How can a small helical protein complement a surface where aromatic rings lie among basic side chains? Such a site offers nonpolar area to cover, but also charged and polar groups that need new partners when they are taken away from water. Here it belongs to a YokE-like PH domain-containing protein from Steroidobacteraceae.

Target sequence: MSDWPHSVIQAAVLQYIRSHLKQSDWSFTQLGVVHDALARVIQLNPGELCVVSCFIDGQRWYVMTTTRVFGIYRGTRFEFSPLHVRKCIWGDFKQEGRVQIEVAEVQLIGGDKVTLAYEAGFASIAPIYYERFWHTRYPTLPRD

Starting minibinder, 63 residues: MTFEEFYKKIVSKIENDDSYKFKDLQKDLDKLQELARSSGEISPEEFMKISASLIYLYFEADN

Predicted starting complex, target first:
């Protein structure tokens, strides 16, 4: 239930992510585009825009868009709306020096859980701020 | 407790409490957001900037 056009949502989330960037030495994560490794096999819906994508390998990737999050973790495909996320457990994303890849548990409204892998260190700002944008933006909007 | 008082407590926890984890910050941000809403003095957009700054502070902390 977005009140804004997809391009406005994309720009708002990217501005949020980019306002805190300190370095750009990211290995697996791309902003504003479907990752090059996925571009030929992933098709977005009409008007849907990518905000964050991450490709670690064929068994661990995600795409976060203006309407959904989808990907694969160790053979399990997932797809969900960011509006349906109750909370996300990110692990210890600050251990950049020893661990390039962390695993998050996404807990959905209704009790379902999704596991996804993401790039640790500074790159973790992208998926963390994406989730936080949706969580902050929609709980603060009156439903009435 | 006021928004400003709780905000300062969160900053102190981020900077000084080695046992304060990101999951704890997530819970505190939800509570802080409710204080912002109930006060009426902090817009949703302003709160988004505040929450981003606190998350970034956590990322930069040596904890």
């Amino acid at each position: 239930m977005s009140d804004w056009p997809h391009s406005v949502i994309q720009a708002a989330v990217l501005q949020y992510i980019r306002s805190h960037l300190k370095q750009s030495d990211w290995s697996f994560t791309q902003l504003g585009v479907v990752h090059d490794a996925l571009a030929r096999v992933i098709q977005l819906n009409p008007g849907e825009l990518c905000v964050v994508s991450c490709f670690i390998d064929g068994q661990r990737w995600y795409v976060m868009t203006t309407t959904r999050v989808f990907g694969i973790y160790r053979g399990t495909r997932f797809e969900f709306s960011p509006l349906h996320v109750r909370k996300c457990i990110w692990g210890d994303f600050k251990q950049e020096g020893r661990v390039q890849i962390e695993v998050a548990e996404v807990q959905l409204i209704g009790g379902d859980k999704v596991t996804l892998a993401y790039e640790a260190g500074f790159a973790s700002i992208a998926p963390i701020y994406y989730e936080r944008f949706w969580h902050t933006r929609y709980p603060t909007l009156p439903r009435d | 407790m006021t928004f400003e008082e709780f905000y300062k407590k969160i900053v102190s926890k981020i900077e000084n409490d080695d046992s304060y984890k990101f999951k704890d910050l997530q819970k505190d941000l939800d509570k802080l957001q409710e204080l912002a809403r109930s006060s009426g003095e902090i817009s949703p957009e302003e709160f988004m900037k505040i929450s981003a700054s606190l998350i970034y502070l956590y990322f930069e902390a040596d904890n």

The binder faces the site with its second and third helices and the loop that follows them. Each mutant is made from the incumbent, the best binder so far, and compared with it. All structures and effects on binding are computed, so they are plausible estimates and not measurements.

What does Met48→Ile + Phe59→Tyr, both in helix 3, do to the starting binder?

Result: Predicted binding is about the same, and the starting design remains the incumbent. Ile48 covers the same target residues as methionine but loses a backbone hydrogen bond with the target's Tyr16. Tyr59 keeps the ring's contacts, extends them to the target's Lys94 and Ile125, and adds hydrogen bonds with Lys94 and the backbone of Phe122. A loss may offset a gain, or both mutations may be neutral.

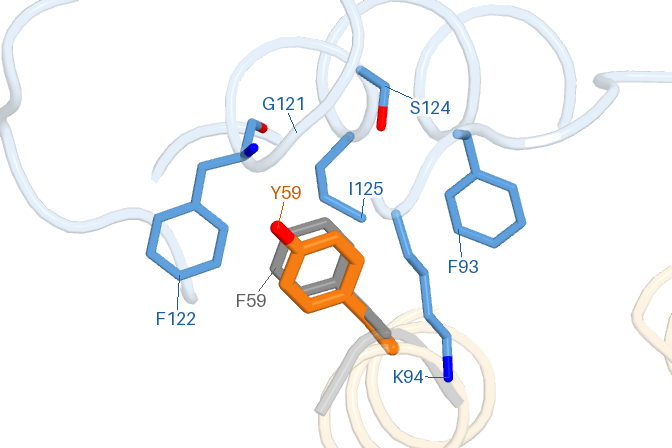
Phe59→Tyr, with the old side chain in gray, the new one in orange, and target residues including Phe93, Lys94 and Phe122 in blue. Here and below, any dashes link polar atoms that lie close in one sampled model; the text goes by what most predictions agree on, which may be fewer bonds.

How does the binder fare with Ser53→Asp + Ala61→Ser, in helix 3 and the loop beyond it?

Result: The modelled interface improves, making this mutant the incumbent. Ser53 only grazes the target's His20, whereas Asp53 hydrogen-bonds to it, a natural pairing of carboxylate and imidazole. Ser61 loses alanine's backbone hydrogen bond to the target's Lys94, though binder Phe59 now rests against that lysine. The two contributions cannot be separated.

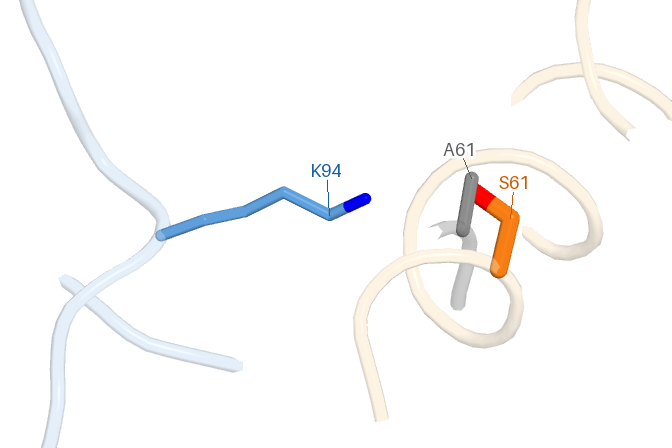
Ala61→Ser beside the target's Lys94.

What follows from Leu29→Trp + Gln33→Trp + Pro44→Trp, spread over helices 2 and 3?

Result: This mutant is predicted to bind worse and is set aside. Trp29 lies against the target's Arg132 as leucine does. Trp33 and Trp44 turn marginal contacts into fuller ones, the former with target Thr136 and the latter with Trp4, Phe133, Thr136 and Arg137. Elsewhere, binder Ala52 loses its hydrogen bond to target Tyr129, and binder Ile55 shifts from target Ile128 to Ile125. The added bulk may displace helix 3.

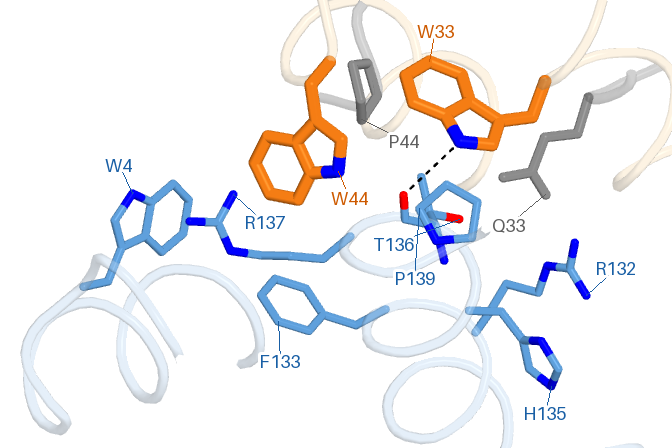
Pro44→Trp and Gln33→Trp, with target residues including Trp4, Phe133, Thr136 and Arg137.

What about Leu29→Ala alone, in helix 2?

Result: The modelled interaction gets weaker, so leucine stays. Alanine hardly reaches the target's Arg132, and packing also disappears between binder Met48 and that arginine and between binder Ile55 and target Ile128. Leucine probably suits the arginine's hydrocarbon stem while supporting neighboring side chains.

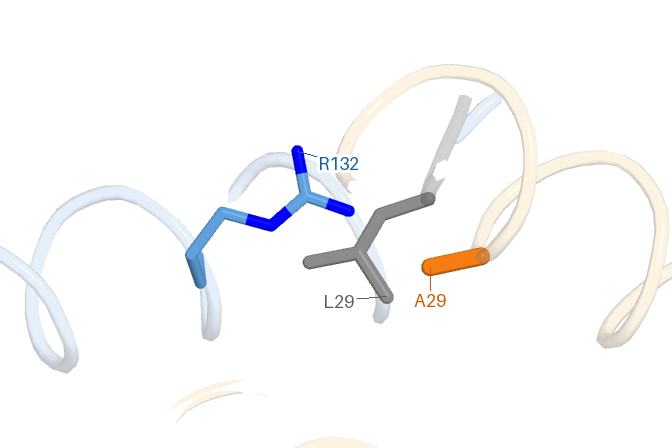
Leu29→Ala next to the target's Arg132.

How does Ala52→Gly, in the middle of helix 3, affect the design?

Result: It is predicted to bind better and becomes the incumbent. The methyl group's contact with the target's Tyr129 goes, but the backbone hydrogen bond to that tyrosine remains, and the backbones of binder Gly52 and Met48 both gain bonds to target Tyr16. Glycine usually costs helix stability, but here it may let the helix settle closer to the two tyrosines.

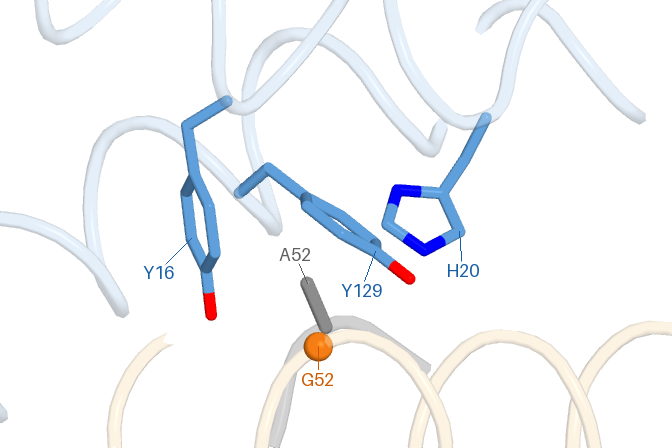
Ala52→Gly with the target's Tyr16, His20 and Tyr129.

What is the effect of Phe59→Val + Ser61→Ala, where helix 3 runs into the loop?

Result: The modelled interface deteriorates sharply, and neither mutation is kept. Phe59 spans the target's Phe93, Phe122 and Ile125, of which valine reaches only Phe122. In this incumbent, Ser61 bonds to target Lys94 through both backbone and side chain, and alanine retains only the backbone bond. An underfilled hydrophobic patch and a missing hydroxyl could both contribute.

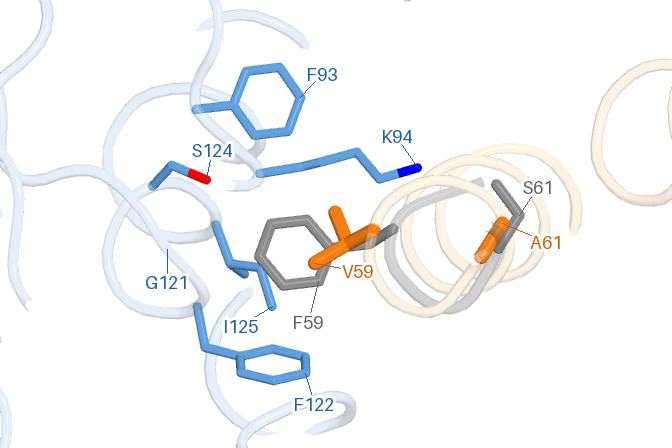
Phe59→Val and Ser61→Ala, with target residues including Phe93, Lys94, Phe122 and Ile125.

Where does Asp53→Asn + Tyr58→Phe, both in helix 3, leave the binder?

Result: It is predicted to bind worse, and the incumbent stands. Asn53 still hydrogen-bonds to the target's His20, and Phe58 keeps tyrosine's contacts with target Phe93 and Lys94. A charge and a hydroxyl are gone, but the contacts do not explain the decline.

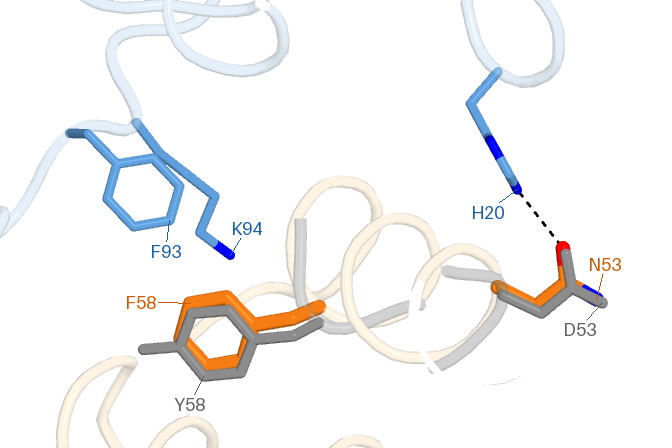
Tyr58→Phe and Asp53→Asn with the target's His20, Phe93 and Lys94.

What happens with Asp30→Glu + Glu45→Arg, in helices 2 and 3 respectively?

Result: The modelled interaction gets much weaker, and the pair is dropped. The mutant cannot be placed reliably on the target, so only the old contacts offer clues. Asp30 hydrogen-bonds to target His135 and lies against Arg143, an arrangement that a longer side chain might upset. Glu45 sits near target Arg137, where another arginine could be repelled.

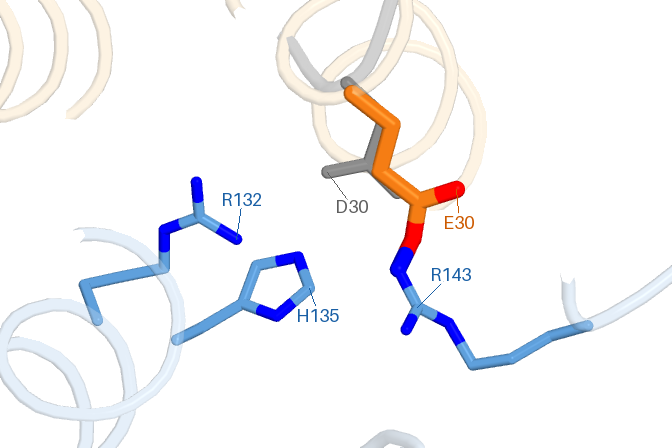
Asp30→Glu with the target's Arg132, His135 and Arg143.

How does Glu60→Ile, at the end of helix 3, compare with the incumbent?

Result: The modelled interface is essentially as good as before, and glutamate is retained. Glu60 only brushes the target's Phe122, and isoleucine finds no consistent partner, so the extra hydrophobic surface apparently goes unused.

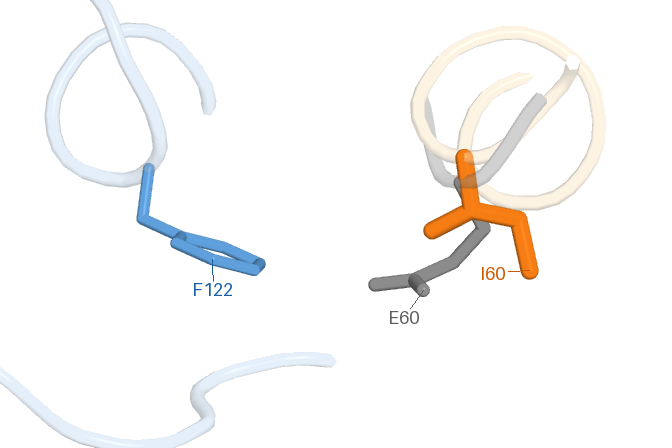
Glu60→Ile near the target's Phe122.

What comes of Phe47→Trp + Phe59→Met + Asp62→Thr, in helix 3 and the loop?

Result: This mutant is predicted to bind far worse and is discarded. Trp47 loses phenylalanine's close fit against the target's Thr136, while binder Asp30 and Gln33 lose their hydrogen bonds to target His135 and Thr136. Met59 touches the same residues as phenylalanine, and position 62 stays peripheral. The larger ring at 47 might disturb helix 2, and a flexible chain at 59 might fit less snugly, but neither is tested alone.

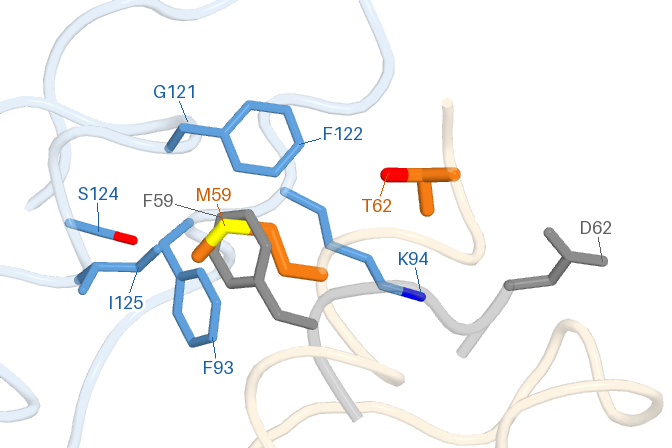
Phe59→Met and Asp62→Thr, with target residues including Phe93, Lys94 and Phe122.

How does the design respond to Lys23→Glu + Lys49→Gln, in helices 2 and 3?

Result: The modelled interaction gets stronger, and both mutations pass into the incumbent. Neither lysine has a lasting partner on the target. Glu23 now rests against target Ile89, and Gln49 hydrogen-bonds to target His20. Removing positive charge opposite a site rich in lysine and arginine may also help.

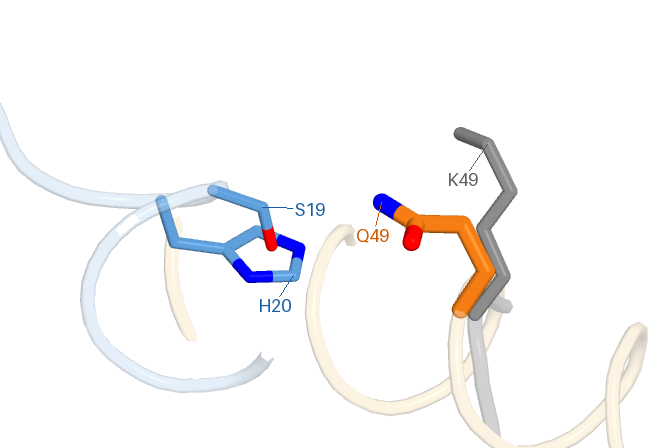
Lys49→Gln beside the target's Ser19 and His20.

What does Asp30→Asn + Met48→Phe + Phe59→Lys do across the same two helices?

Result: The modelled interface deteriorates severely, leaving the incumbent in place. No trustworthy bound arrangement emerges. In the incumbent, Asp30 forms a salt bridge with target Arg132, Met48 fits among target Tyr16, Phe133, Thr136 and Arg137, and Phe59 covers the hydrophobic patch. Neutralizing the first, crowding the second and putting a charge in the third are all plausible costs.

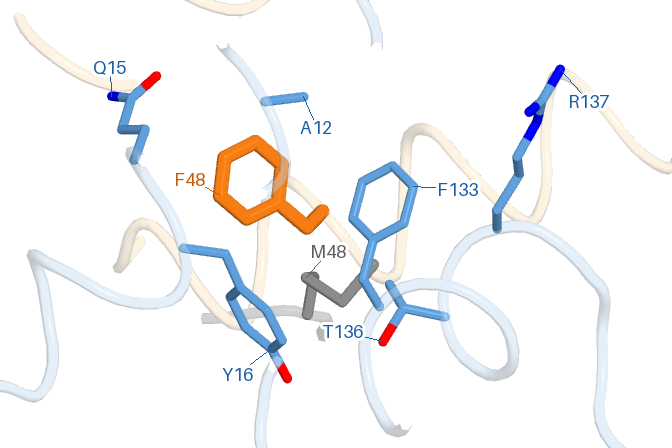
Met48→Phe among target residues including Tyr16, Phe133, Thr136 and Arg137.

What is the outcome of Tyr58→Glu, late in helix 3?

Result: The mutant is predicted to bind worse, so tyrosine stays. Glu58 gains a salt bridge with the target's Lys94 and keeps the backbone bond to it. However, the ring's packing against target Phe93 and Lys94 vanishes, as does the side-chain bond from binder Ser61 to that lysine. The new charge pair seems too little compensation.

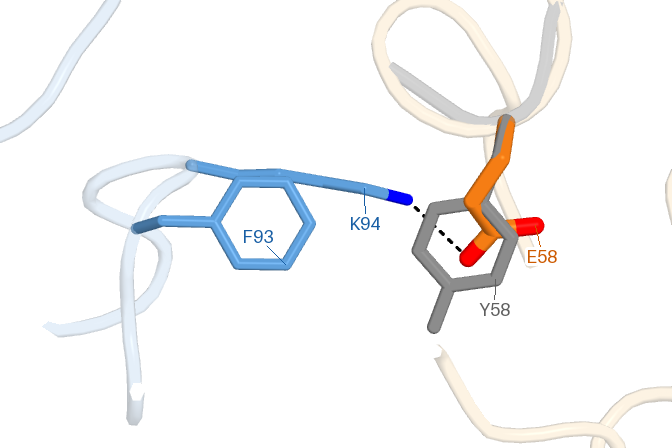
Tyr58→Glu with the target's Phe93 and Lys94.

And what of Tyr56→Ile, in the same helix?

Result: Predicted binding holds roughly level, and the incumbent is unchanged. Isoleucine keeps the contacts with target His20 and Ile125 and adds Tyr16, but loses the backbone bond to Tyr129. Binder Asp53 gains a backbone bond to target Tyr16 as binder Met48 loses its own and changes some packing partners. These exchanges appear to balance.

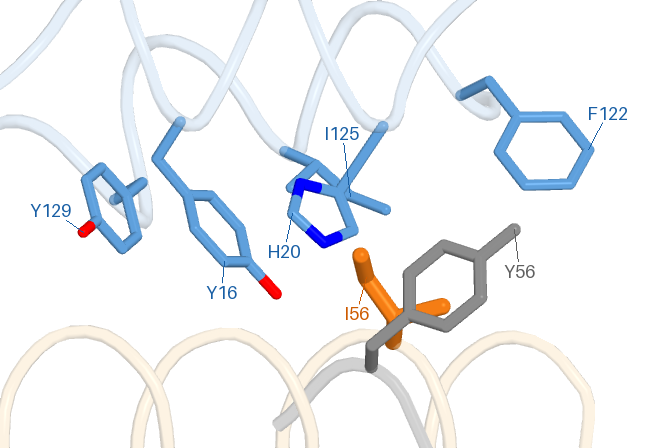
Tyr56→Ile among target residues including Tyr16, His20, Ile125 and Tyr129.

What does Asp30→Asn, in helix 2, do by itself?

Result: The modelled interaction gets weaker, and aspartate is kept. The salt bridge with target Arg132 becomes a hydrogen bond, and the bond to target His135 is lost. Binder Met48 and Gln49 also lose hydrogen bonds to the target. Since asparagine is nearly the same size, the charge probably matters. The decline is smaller than with Asp30→Asn + Met48→Phe + Phe59→Lys, suggesting that at least one of those other mutations adds harm.

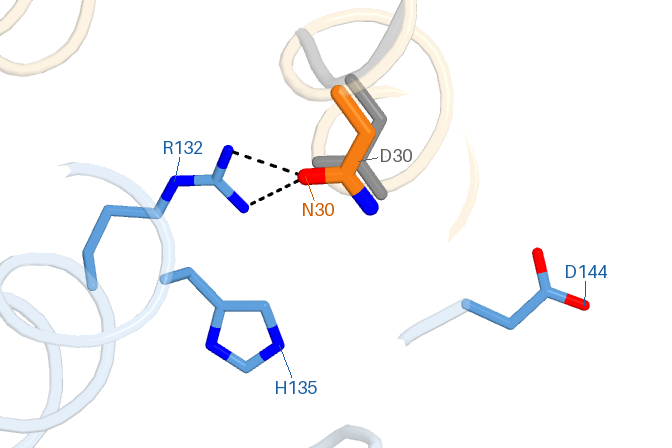
Asp30→Asn with the target's Arg132, His135 and Asp144.

How does Phe22→Leu + Leu29→Glu + Asp30→Ser, all in helix 2, turn out?

Result: The design is predicted to bind much worse, and none of these carries forward. Its position on the target is too uncertain to assign new contacts. Binder Phe22 ordinarily nestles against target Trp90, Phe93 and Ile128, which leucine may cover less well. Serine cannot replace the charge of Asp30, and Glu29 puts an acid where leucine lightly touches target Arg132. Each mutation's share is unknown.

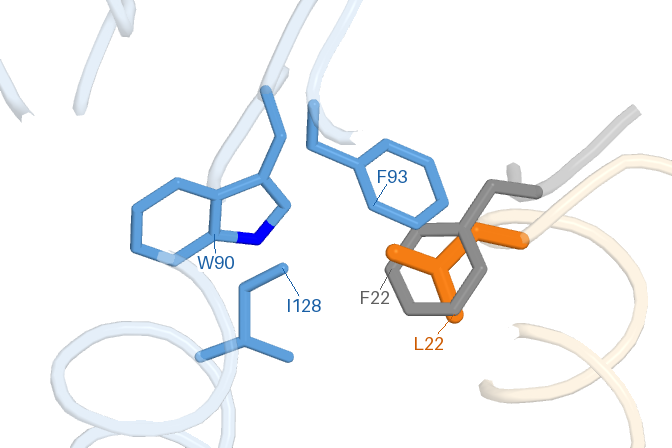
Phe22→Leu with the target's Trp90, Phe93 and Ile128.

What happens with Lys27→Asp + Met48→Leu + Phe59→Tyr, in helices 2 and 3?

Result: The modelled interface improves, and this mutant takes over as incumbent. Asp27 forms a salt bridge with target Lys87 where lysine has no stable contact, and binder Glu23 and Gln26 also settle against Lys87. Leu48 keeps methionine's contacts except target Arg137, against which binder Glu45 now packs. Tyr59 lets go of target Gly121 but stays on the hydrophobic patch, adding hydrogen bonds to Ser124 and the backbone of Ile125. Tyrosine brings no net gain alongside Ile48 in the starting design, so the credit belongs to the combination.

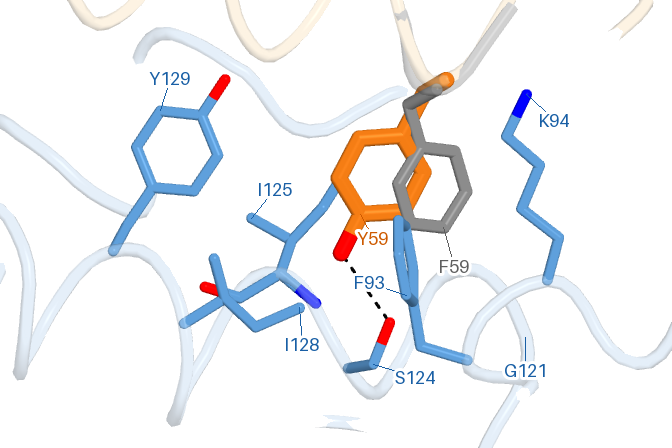
Phe59→Tyr among target residues including Phe93, Ser124 and Ile125.

How does the binder fare with Gln26→Ile + Glu45→Met, in helices 2 and 3?

Result: The modelled interaction gets weaker, so the incumbent stays. Ile26 touches target Arg132 but gives up glutamine's contact with Lys87 and its hydrogen bond to the backbone of Cys88. Binder Glu23 and Asp27 also lose their hold on that target strand. Met45 cannot reproduce glutamate's salt bridge with target Arg137. Either loss of polar pairing could account for the outcome.

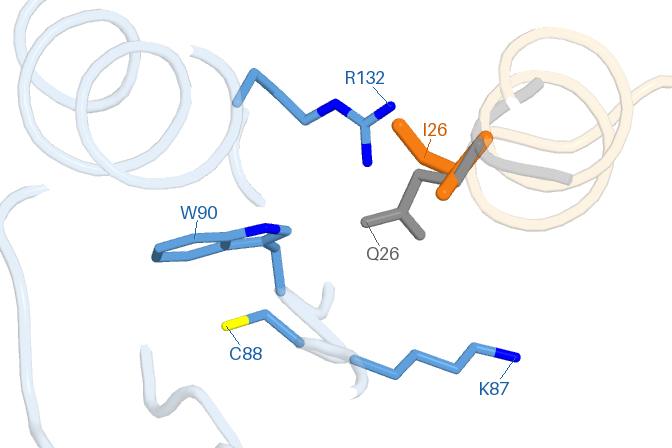
Gln26→Ile with the target's Lys87, Cys88, Trp90 and Arg132.

The best design overall carries Lys23→Glu + Lys27→Asp + Met48→Leu + Lys49→Gln + Ala52→Gly + Ser53→Asp + Phe59→Tyr + Ala61→Ser. It is predicted to bind far better than the starting binder, and its interface is modelled with confidence.

Final sequence: MTFEEFYKKIVSKIENDDSYKFEDLQDDLDKLQELARSSGEISPEEFLQISGDLIYLYYESDN

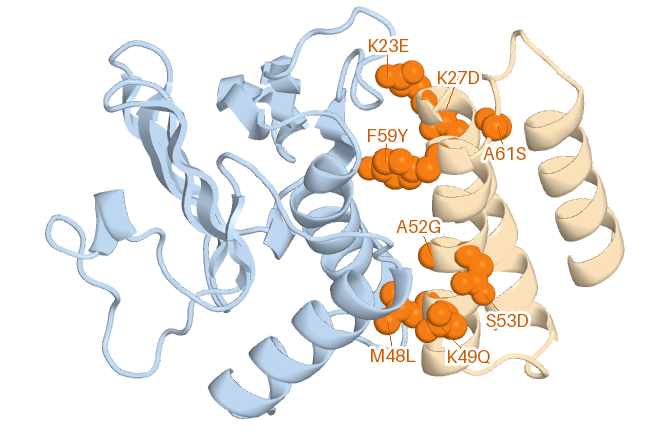
The whole final complex, with the target in pale blue, the binder in pale orange, and side chains that differ from the start as orange spheres.

Against this target, the predictions favor aromatic rings on the hydrophobic patches: binder Phe22 against target Trp90 and Phe93, binder Tyr58 against target Phe93 and Lys94, and phenylalanine or tyrosine at binder position 59 against target Phe93, Phe122 and Ile125. They also favor leucine at binder position 29, a medium-sized nonpolar side chain at 48, and glycine at 52, where the backbone meets target Tyr16 and Tyr129. Binder positions 56 and 60 each tolerate isoleucine.

Around this packing, the favored designs offer acids and hydrogen-bonding groups. Binder Asp27, Asp30, Glu45 and Asp53 pair with target Lys87, Arg132, Arg137 and His20 respectively, while binder Gln26 and Ser61 bond to target Cys88 and Lys94. The evidence is most direct at binder positions 29, 30, 52 and 58, where single mutations change the outcome; the other preferences rest on combinations. The predictions argue against neutralizing Asp30, giving up the rings at 22, 58 or 59, crowding the helices with tryptophan, placing positive charge opposite the target's basic residues, and exchanging well-paired polar side chains for nonpolar ones.